# Substitutions in a nanobody against a Synechococcales diphosphokinase

The target is 2-amino-4-hydroxy-6-hydroxymethyldihydropteridine diphosphokinase from Synechococcales.

Target sequence: MDGPCRIDVGSSLADQPSSLAIALGANLGDPLATLIAVRPQLELLLRQFATSMACGGAAARWSPLFRTEPMGGPAGQPSYLNAVFLLEGCPPPLDVAIAAAAAQGLLTDLLALEQRFGRQRRERWGPRSLDLDLLWWGNLRLLTPELTLPHPRMLERSFVLVPLAALLCAGGQPPLRLSGREGWWE

Starting nanobody, numbered sequentially along the chain: QVQLQESGGGLVQAGGSLRLSCAASGSTSNIQDMGWYRQAPGKQRELVAAIGRGGNTHYANSVKGRFTISRDNAANTVYLQMNSLKPEDTAVYYCNVIVLVSPTVVDVYWGQGTQVTVSS

The two are predicted to dock like this:
């Protein structure tokens, strides 16, 4: 029977019960070059995070890249490039206070990474060219001024849903895990 | 439940065009995104294009400028206009939809697929 592939944020995925997801977007300057350059840096950041959470076996997965066009697209409006990163096998600590502190630390590190790409070495006060959004971490629920998990609007955003479905639901049972490098066009 | 029916595939010469259609039926009121994937023999299924309820479109970089996705919300039908077809576009093309079930849950449904073959 053709059952749907279900994505239930904050609960167990079919074969990866504790995952952490990050959405990526870029549209300023050279967004492809930005996303290609950030990929190894984000992988390093999340490997270090996983080690600090005693998740040495955690695995990184990437959606393909997607070009997102504006609705009805006026001529000259910039397109985004979007992807989703998934860290599998890294559950949040059982102690909620410890988990909250770790999530806040990760958010701080993600913001620092955005800052590095928002200021090119030769541009003094350029706008940000990279967006990194923490979407969820296992069943952790947070509501602070700086961070809401699960992200409150992620399932209303096609630029999150489409890469996420491609990563988790691109055929068959159980949810298919796409190669993290497929769909990255140079 | 949502059921999807694709049509419009076939054999075409390189440089030619095809238009795929996919009609959704059943519980269609909360469809957020509609789209097309493709799978060539021996390869993984890949997204080709998607379109949101509000008309925002998404394309794989490999088809940008050649393919156009559109949607008729009244008919719950998504279309893929494929121009300037190349042999590497040869694949089974699958329609999909993303349905919002709750603020934290979506379901993804798939069609049965339609073959597109581009000869050189």
């Amino acid at each position: 029977m053709d059952g749907p592939c279900r994505i239930d944020v904050g609960s167990s995925l079919a074969d990866q019960p504790s995952s952490l997801a990050i959405a990526l977007g870029a549209n300023l300057g050279d967004p492809l070059a930005t996303l290609i350059a950030v990929r190894p840096q984000l992988e390093l950041l999340l490997r270090q995070f996983a080690t600090s959470m005693a998740c040495g076996g955690a695995a990184a997965r990437w959606s393909p890249l997607f070009r997102t066009e504006p609705m009805g697209g006026p001529a000259g409006q910039p397109s985004y490039l979007n992807a989703v990163f998934l860290l599998e096998g890294c559950p949040p600590p059982l102690d909620v206070a410890i988990a909250a502190a770790a999530a806040q630390g990760l958010l701080t590190d993600l913001l620092a990474l955005e800052q590095r790409f928002g200021r090119q070495r030769r541009e003094r006060w350029g706008p940000r060219s990279l967006d990194l959004d923490l979407l969820w971490w296992g069943n952790l629920r947070l509501l602070t001024p700086e961070l809401t998990l699960p992200h409150p609007r992620m399932l209303e955003r096609s630029f999150v849903l489409v890469p996420l479905a491609a990563l988790l639901c691109a055929g068959g049972q159980p949810p298919l895990r796409l190669s993290g490098r497929e769909g990255w066009w140079e | 439940q949502v059921q999807l029916q694709e049509s419009g595939g076939g054999l075409v010469q390189a440089g030619g065009s095809l238009r795929l259609s996919c009609a959704a039926s059943g519980s269609t009121s909360n469809i957020q995104d509609m789209g097309w994937y493709r799978q060539a023999p021996g390869k993984q299924r890949e997204l080709v294009a998607a379109i949101g309820r509000g008309g925002n479109t998404h394309y794989a970089n490999s088809v940008k400028g050649r393919f156009t996705i559109s949607r008729d919300n009244a008919a719950n039908t998504v279309y893929l206009q494929m121009n300037s077809l190349k042999p590497e576009d040869t694949a089974v093309y699958y329609c999909n939809v993303i349905v919002l079930v709750s603020p934290t849950v979506v379901d993804v449904y798939w069609g049965q697929g339609t073959q597109v073959t581009v000869s050189s």

Every structure and outcome here reflects how a prediction model sees the interface; none is measured in a lab.

## Y59F

The nanobody's Tyr59, in CDR2, forms a backbone hydrogen bond with target Arg67 and rests against target Glu69. Removing its hydroxyl has a positive predicted effect, and this mutant becomes the parent sequence on which the next is built. Phe59 keeps the same contacts, so the hydroxyl seems dispensable, though the contacts do not explain the gain.

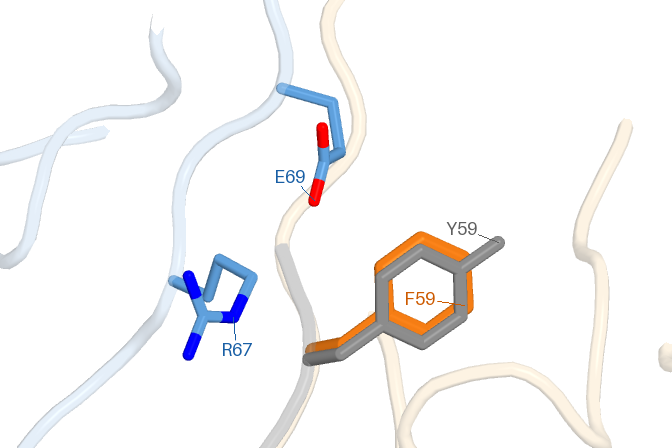
Y59F beside target Arg67 and Glu69, with the old side chain gray, the new one orange and target residues blue. The close-ups each come from a single predicted structure, whose polar contacts are dashed; the discussion ignores those that don't recur across predictions.

## D33Y + D107S

Asp33 in CDR1 hydrogen-bonds to target Ser158, while Asp107 in CDR3 touches target Pro4 and forms a salt bridge with Arg6. The predicted loss is large, and the parent sequence stays. The model cannot place this mutant reliably. Crowding by tyrosine or loss of the salt bridge could be responsible.

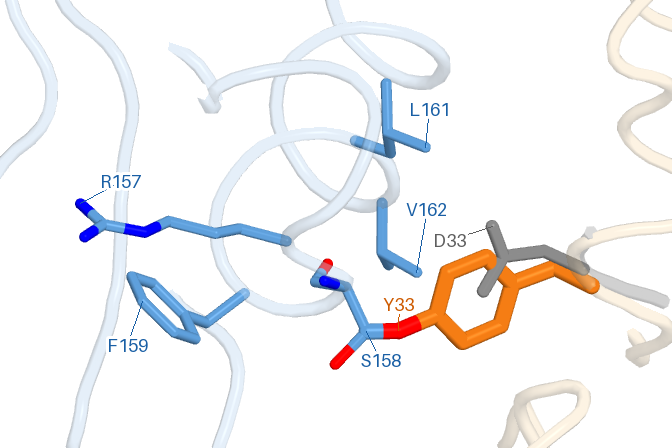
D33Y among target Arg157, Ser158, Phe159, Leu161 and Val162.

## T57K + V106F

Thr57 in CDR2 pairs its backbone with target Glu69. Val106 in CDR3 does likewise with target Ile7 and lies against Ile7, Leu155 and Leu161. By the model, the mutant is more likely to bind, and both substitutions are kept.

The backbone bonds persist. Lys57 now leans on target Glu69, and Phe106 additionally reaches target Leu164 and Ala165. The ring probably fills this hydrophobic patch better, and lysine suits an acidic neighbor, but their contributions cannot be separated.

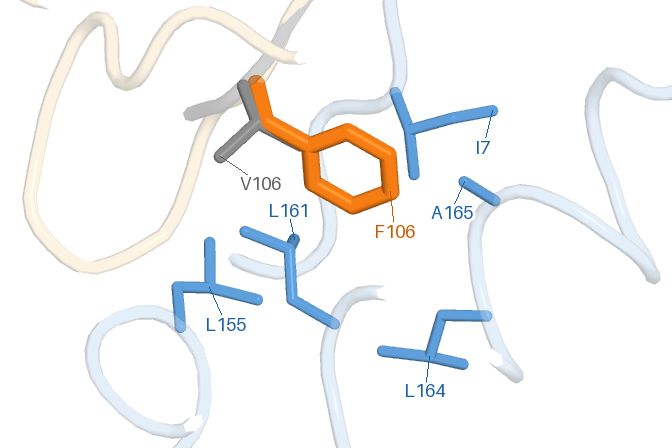
V106F with target Ile7, Leu155, Leu161, Leu164 and Ala165.

## Q32I + G52L + I98V + T104I

Gln32 in CDR1 hydrogen-bonds to the target's Glu156 backbone, and Gly52 in CDR2 grazes target Ser158. In CDR3, Ile98 touches target Leu161 and Ala165, while Thr104 pairs its backbone with target Val9. The predicted effect is strongly negative, so none is kept. No dependable arrangement emerges. Leucine may not fit where glycine sits, but any of the four could contribute.

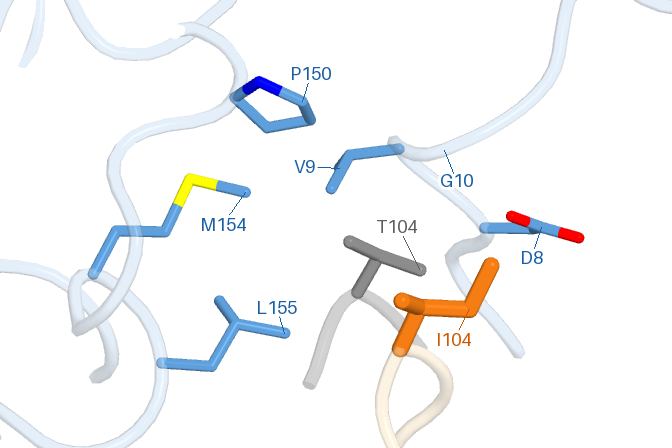
T104I overlaid on the parent sequence's pose, near target Val9, Gly10 and Pro150.

## A50S

Ala50 in CDR2 sits against target Val162. Serine leaves the prediction essentially unchanged, and alanine stays. Ser50 only brushes that valine, while the nanobody's Leu100 picks up target Leu161. A small polar group appears tolerable here without offering an advantage.

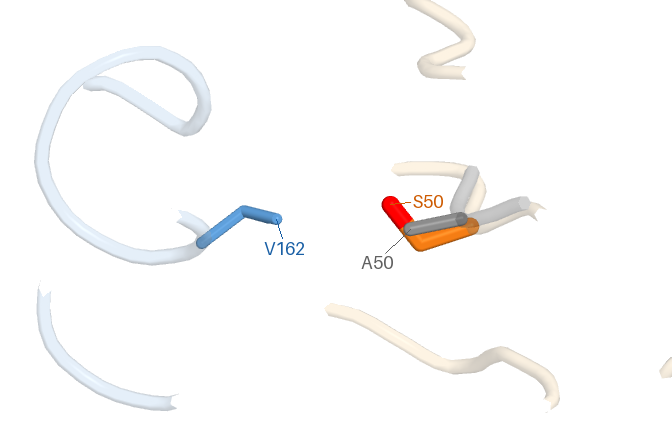
A50S next to target Val162.

## D33N + K57A + F59Y + F106V

This mutant neutralizes Asp33, beside target Ser158 and Val162, and shortens Lys57, beside target Glu69. It also reverts Phe59, paired with target Arg67, and Phe106 in the hydrophobic patch. The result is a predicted loss, and the parent sequence stands.

The backbone bonds survive, but Val106 falls short of target Leu164 and Ala165, Ala57 no longer leans on Glu69, and Asn33 loses Val162. Thinner packing is a plausible cause.

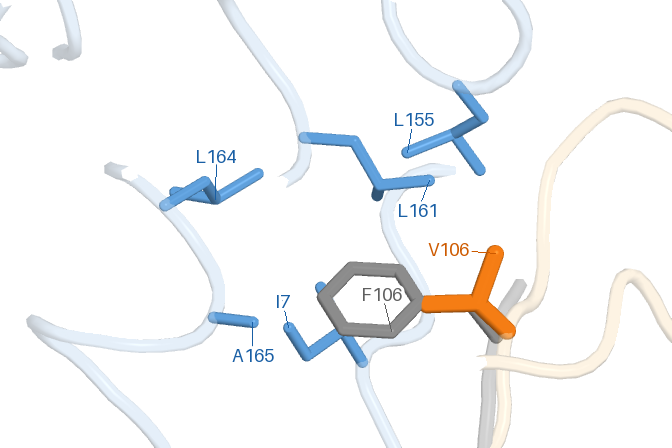
F106V with target Ile7, Leu155, Leu161, Leu164 and Ala165.

## N56D + F59D + S102G + F106P

In CDR2, Asn56 touches target Met71 and Phe59 pairs with target Arg67. In CDR3, Ser102 skims target Leu155 and Phe106 pairs with target Ile7. The model finds this mutant far less likely to bind, and it is dropped.

Its placement is too uncertain to read contacts. Proline is one suspect, since it lacks the amide hydrogen used in backbone pairing and cannot reach as far as phenylalanine.

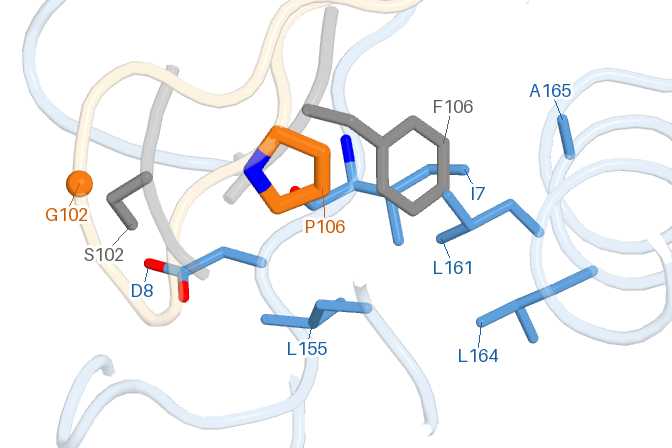
F106P and S102G near target Ile7, Leu155 and Leu161.

## D33K

Asp33 hydrogen-bonds to target Ser158 and touches Val162. Lysine alone brings a large predicted loss and is not adopted. Lys33 retains those contacts, although the nanobody's Ile98 loses target Ala165 and its Thr104 loses target Pro150. The local contacts do not explain the drop; extra length or positive charge may be unwelcome.

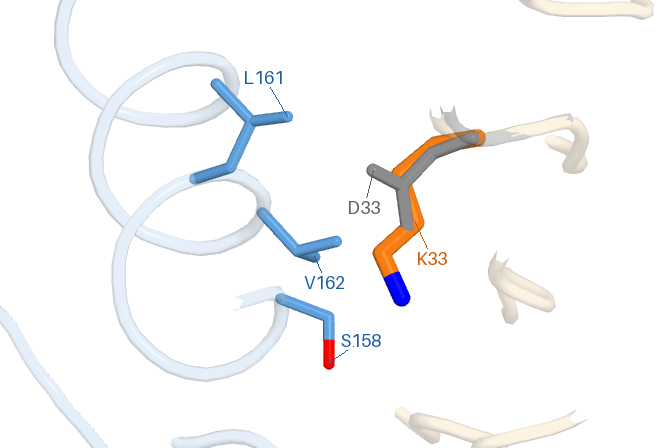
D33K beside target Ser158, Leu161 and Val162.

## D33N + K57T + F59Y + F106A

Asp33 bonds to target Ser158, Lys57 and Phe59 run along target Glu69 and Arg67, and Phe106 occupies the hydrophobic patch. Changing them together has a negative predicted effect, so the parent sequence remains. Ala106 keeps only its backbone bond to target Ile7, and Asn33 loses the Ser158 bond. The emptied patch probably contributes, though it is not tested alone.

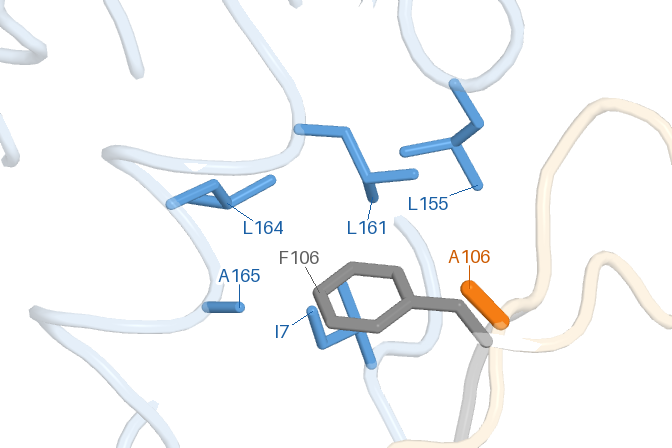
F106A with target Ile7, Leu155, Leu161, Leu164 and Ala165.

## I98L + F106L + V108L

These CDR3 residues all meet nonpolar target surface: Ile98 at Leu161 and Ala165, Phe106 across the patch, and Val108 at Cys169. A large predicted loss follows, and the mutant is set aside.

Leu98 and Leu108 preserve their predecessors' contacts. Leu106 keeps its backbone bond, but its packing shrinks to target Leu155 and Leu161. This suggests that shape matters here as well as hydrophobicity.

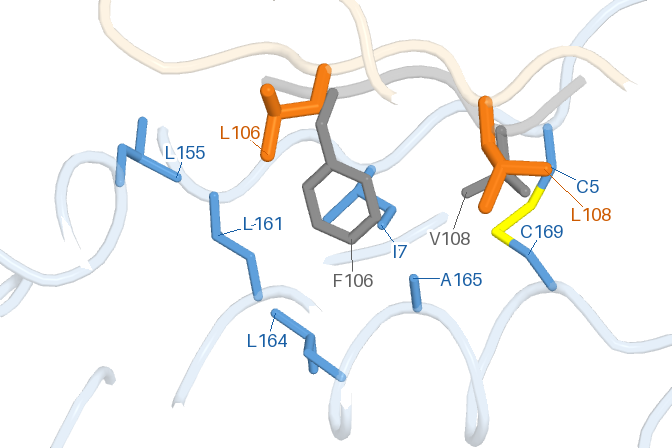
F106L and V108L near target Cys5, Ile7, Leu155, Leu161 and Cys169.

## V105T + D107G

In CDR3, Val105 lies against target Arg6 and Asp8, and Asp107 forms the salt bridge with Arg6. The mutant is less likely to bind, by the model, and is not kept. Thr105 gains a hydrogen bond to target Asp8, but Gly107 has no side chain to pair with the arginine. The new bond apparently does not make up for the lost charge pairing and packing.

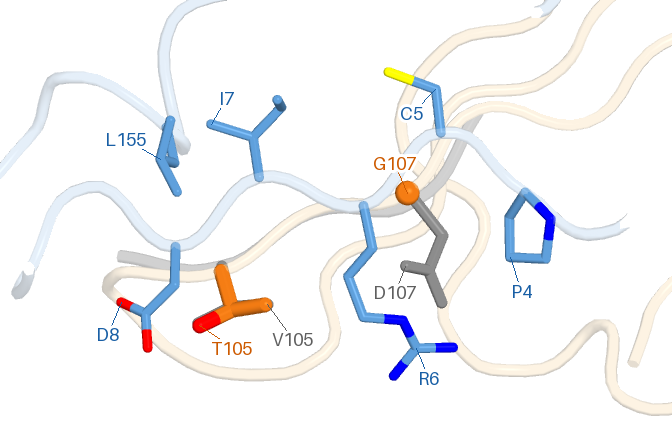
V105T and D107G along target Pro4, Arg6 and Asp8.

## S102F + T104V

Ser102 lightly contacts target Leu155. Thr104 pairs with the target's Val9 backbone and touches Val9, Gly10 and Pro150. The predicted effect is negative, leaving the parent sequence in place. Phe102 still only grazes the leucine, Val104 loses Pro150, and the nanobody's Phe106 loses target Ala165. The added hydrophobic surface seems to find little to cover.

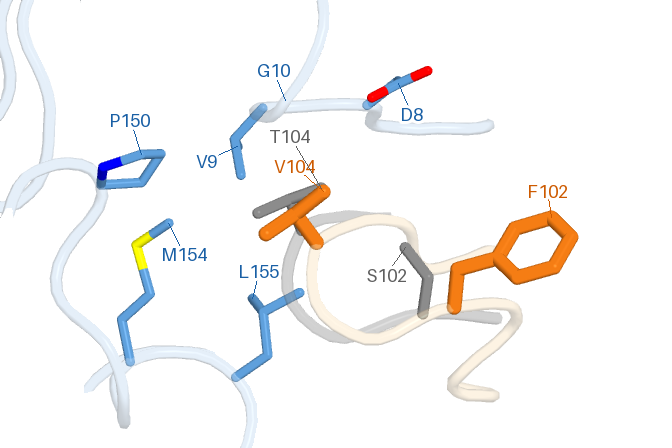
T104V and S102F near target Val9, Gly10, Pro150 and Leu155.

## L100S

Leu100 in CDR3 rests on target Leu155. With serine there is no clear predicted gain or loss, and leucine is retained. That contact fades, and the nanobody's Asn61 loses its hydrogen bond to target Arg67, so neither interaction looks essential.

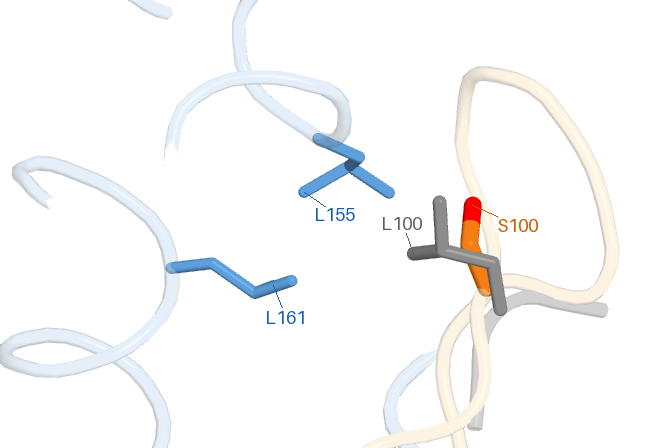
L100S beside target Leu155 and Leu161.

## G55L + N56S + Y109W

In CDR2, Gly55 has no consistent partner and Asn56 touches target Met71. Tyr109 in CDR3 rests on target Pro4. Together the substitutions give a predicted gain and enter the parent sequence.

Leu55 and Ser56 make only glancing contact with target Met71, and Trp109 stays on Pro4. These contacts offer no clear reason for the gain.

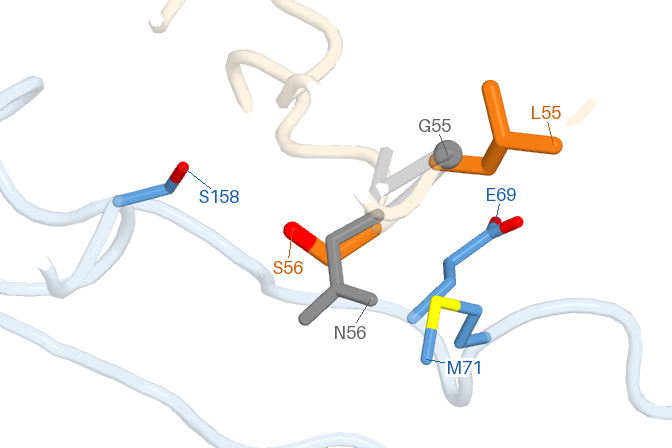
N56S and G55L near target Glu69, Met71 and Ser158.

## D33S + G54S + V108T + W109Y

Asp33 bonds to target Ser158, and Gly54 in CDR2 skims target Met71. Val108 pairs with the target's Cys5 backbone and touches Cys169, while Trp109 lies on target Pro4. The model rates this mutant more likely to bind, making it the parent sequence.

Ser33 and Ser54 contact the target only lightly, Thr108 keeps valine's contacts, and Tyr109 has no steady partner. Elsewhere, the nanobody's Gln32 gains a hydrogen bond to the target's Glu156 backbone, and its His58 gains one to target Ser158. A smaller residue at 33 may let these neighbors settle, but no single substitution can be credited.

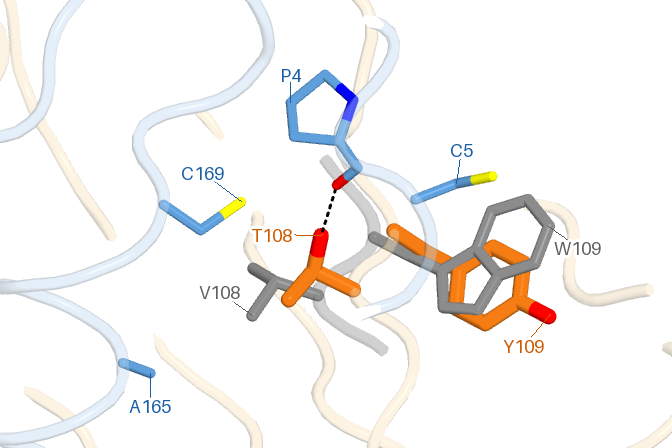
V108T and W109Y with target Pro4, Cys5, Ala165 and Cys169.

## Q32N + S56N + F106A + T108V

Gln32 bonds to target Glu156, Ser56 touches target Met71, Phe106 fills the patch, and Thr108 pairs with target Cys5. The predicted effect is strongly negative, and nothing carries forward.

Asn56 adds a hydrogen bond to target Ser158, and Val108 keeps threonine's contacts. However, the shorter Asn32 loses the Glu156 bond and Ala106 retains only backbone pairing. Those losses probably outweigh the addition.

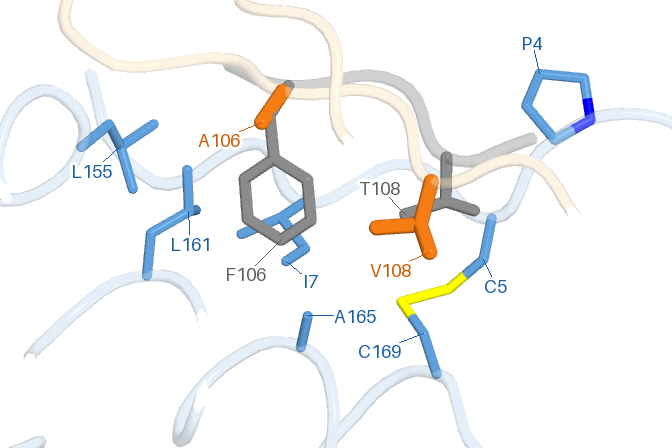
F106A and T108V near target Cys5, Ile7, Leu155, Leu161 and Cys169.

## F59W + P103S

Phe59 pairs with target Arg67 and touches Glu69, while Pro103 in CDR3 brushes target Met154 and Leu155. This pair yields a predicted loss and is discarded. Trp59 adds packing against target Arg67, and Ser103 remains peripheral, so the contacts do not explain the result. The larger ring may fit awkwardly, or removing proline may loosen the loop.

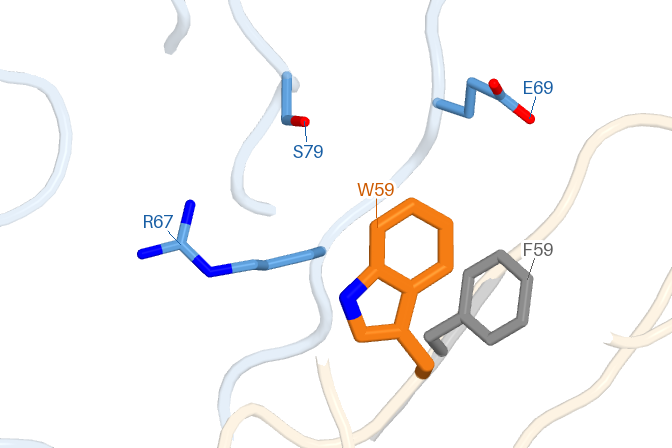
F59W beside target Arg67, Glu69 and Ser79.

## V105A + F106D

Val105 touches target Arg6 and Asp8, and Phe106 contacts target Ile7, Leu155, Leu161 and Ala165. By the model, the mutant is much less likely to bind, so the parent sequence holds. No trustworthy complex is predicted. Burying aspartate among nonpolar side chains is probably costly, and trimming Val105 may add to the penalty.

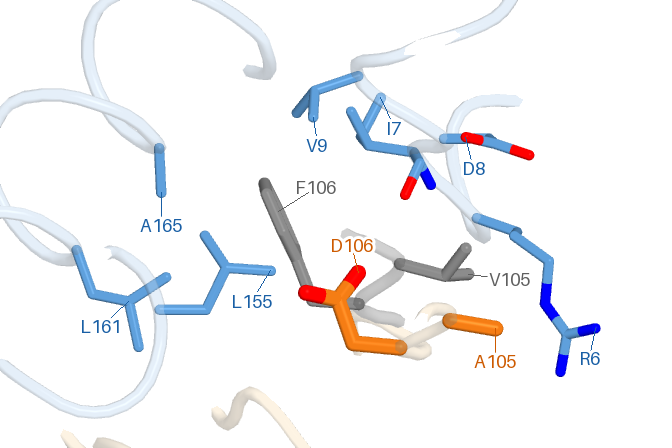
F106D and V105A overlaid on the parent sequence's pose, near target Arg6, Ile7, Asp8, Leu155 and Leu161.

## The resulting design and what the predictions favor

The best design carries D33S + G54S + G55L + N56S + T57K + Y59F + V106F + V108T. It shows a large predicted gain over the start, with a confidently modelled interface.

Final nanobody: QVQLQESGGGLVQAGGSLRLSCAASGSTSNIQSMGWYRQAPGKQRELVAAIGRSLSKHFANSVKGRFTISRDNAANTVYLQMNSLKPEDTAVYYCNVIVLVSPTVFDTYWGQGTQVTVSS

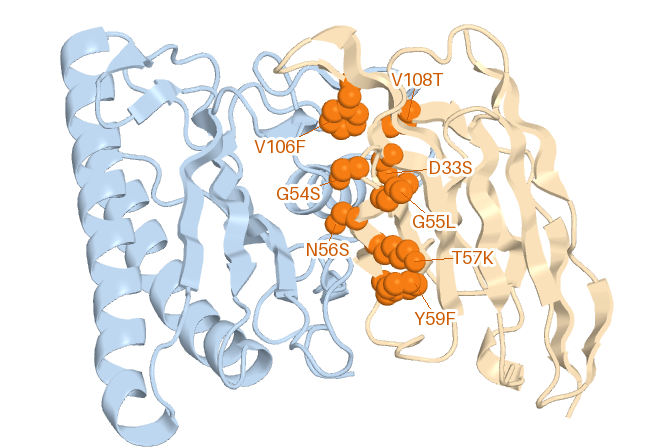
The final complex, with the target pale blue, the nanobody pale orange and side chains that differ from the start as orange spheres.

The predictions favor backbone pairing along two stretches of the target. Nanobody positions 104, 106 and 108 pair with target Val9, Ile7 and Cys5, while positions 57 and 59 pair with target Glu69 and Arg67.

In CDR3, they favor phenylalanine at 106, against target Ile7, Leu155, Leu161 and Ala165. Every mutant replacing it fares worse, although each also carries other substitutions. With the same caveat, they favor keeping Asp107 opposite target Arg6, Thr104 near target Pro150 and Ile98 on target Leu161.

In CDR1 and CDR2, phenylalanine is preferred to tyrosine at 59. The best design also combines a small polar residue at 33 with a glutamine at 32 long enough to reach target Glu156. Its His58, never varied, hydrogen-bonds to target Thr68 and Ser158. Nanobody positions 50 and 100 each tolerate serine.

The predictions argue against lysine at nanobody position 33 and, less directly, against an aromatic ring there, removing the acid at 107, or placing a smaller aliphatic residue, proline or aspartate at 106.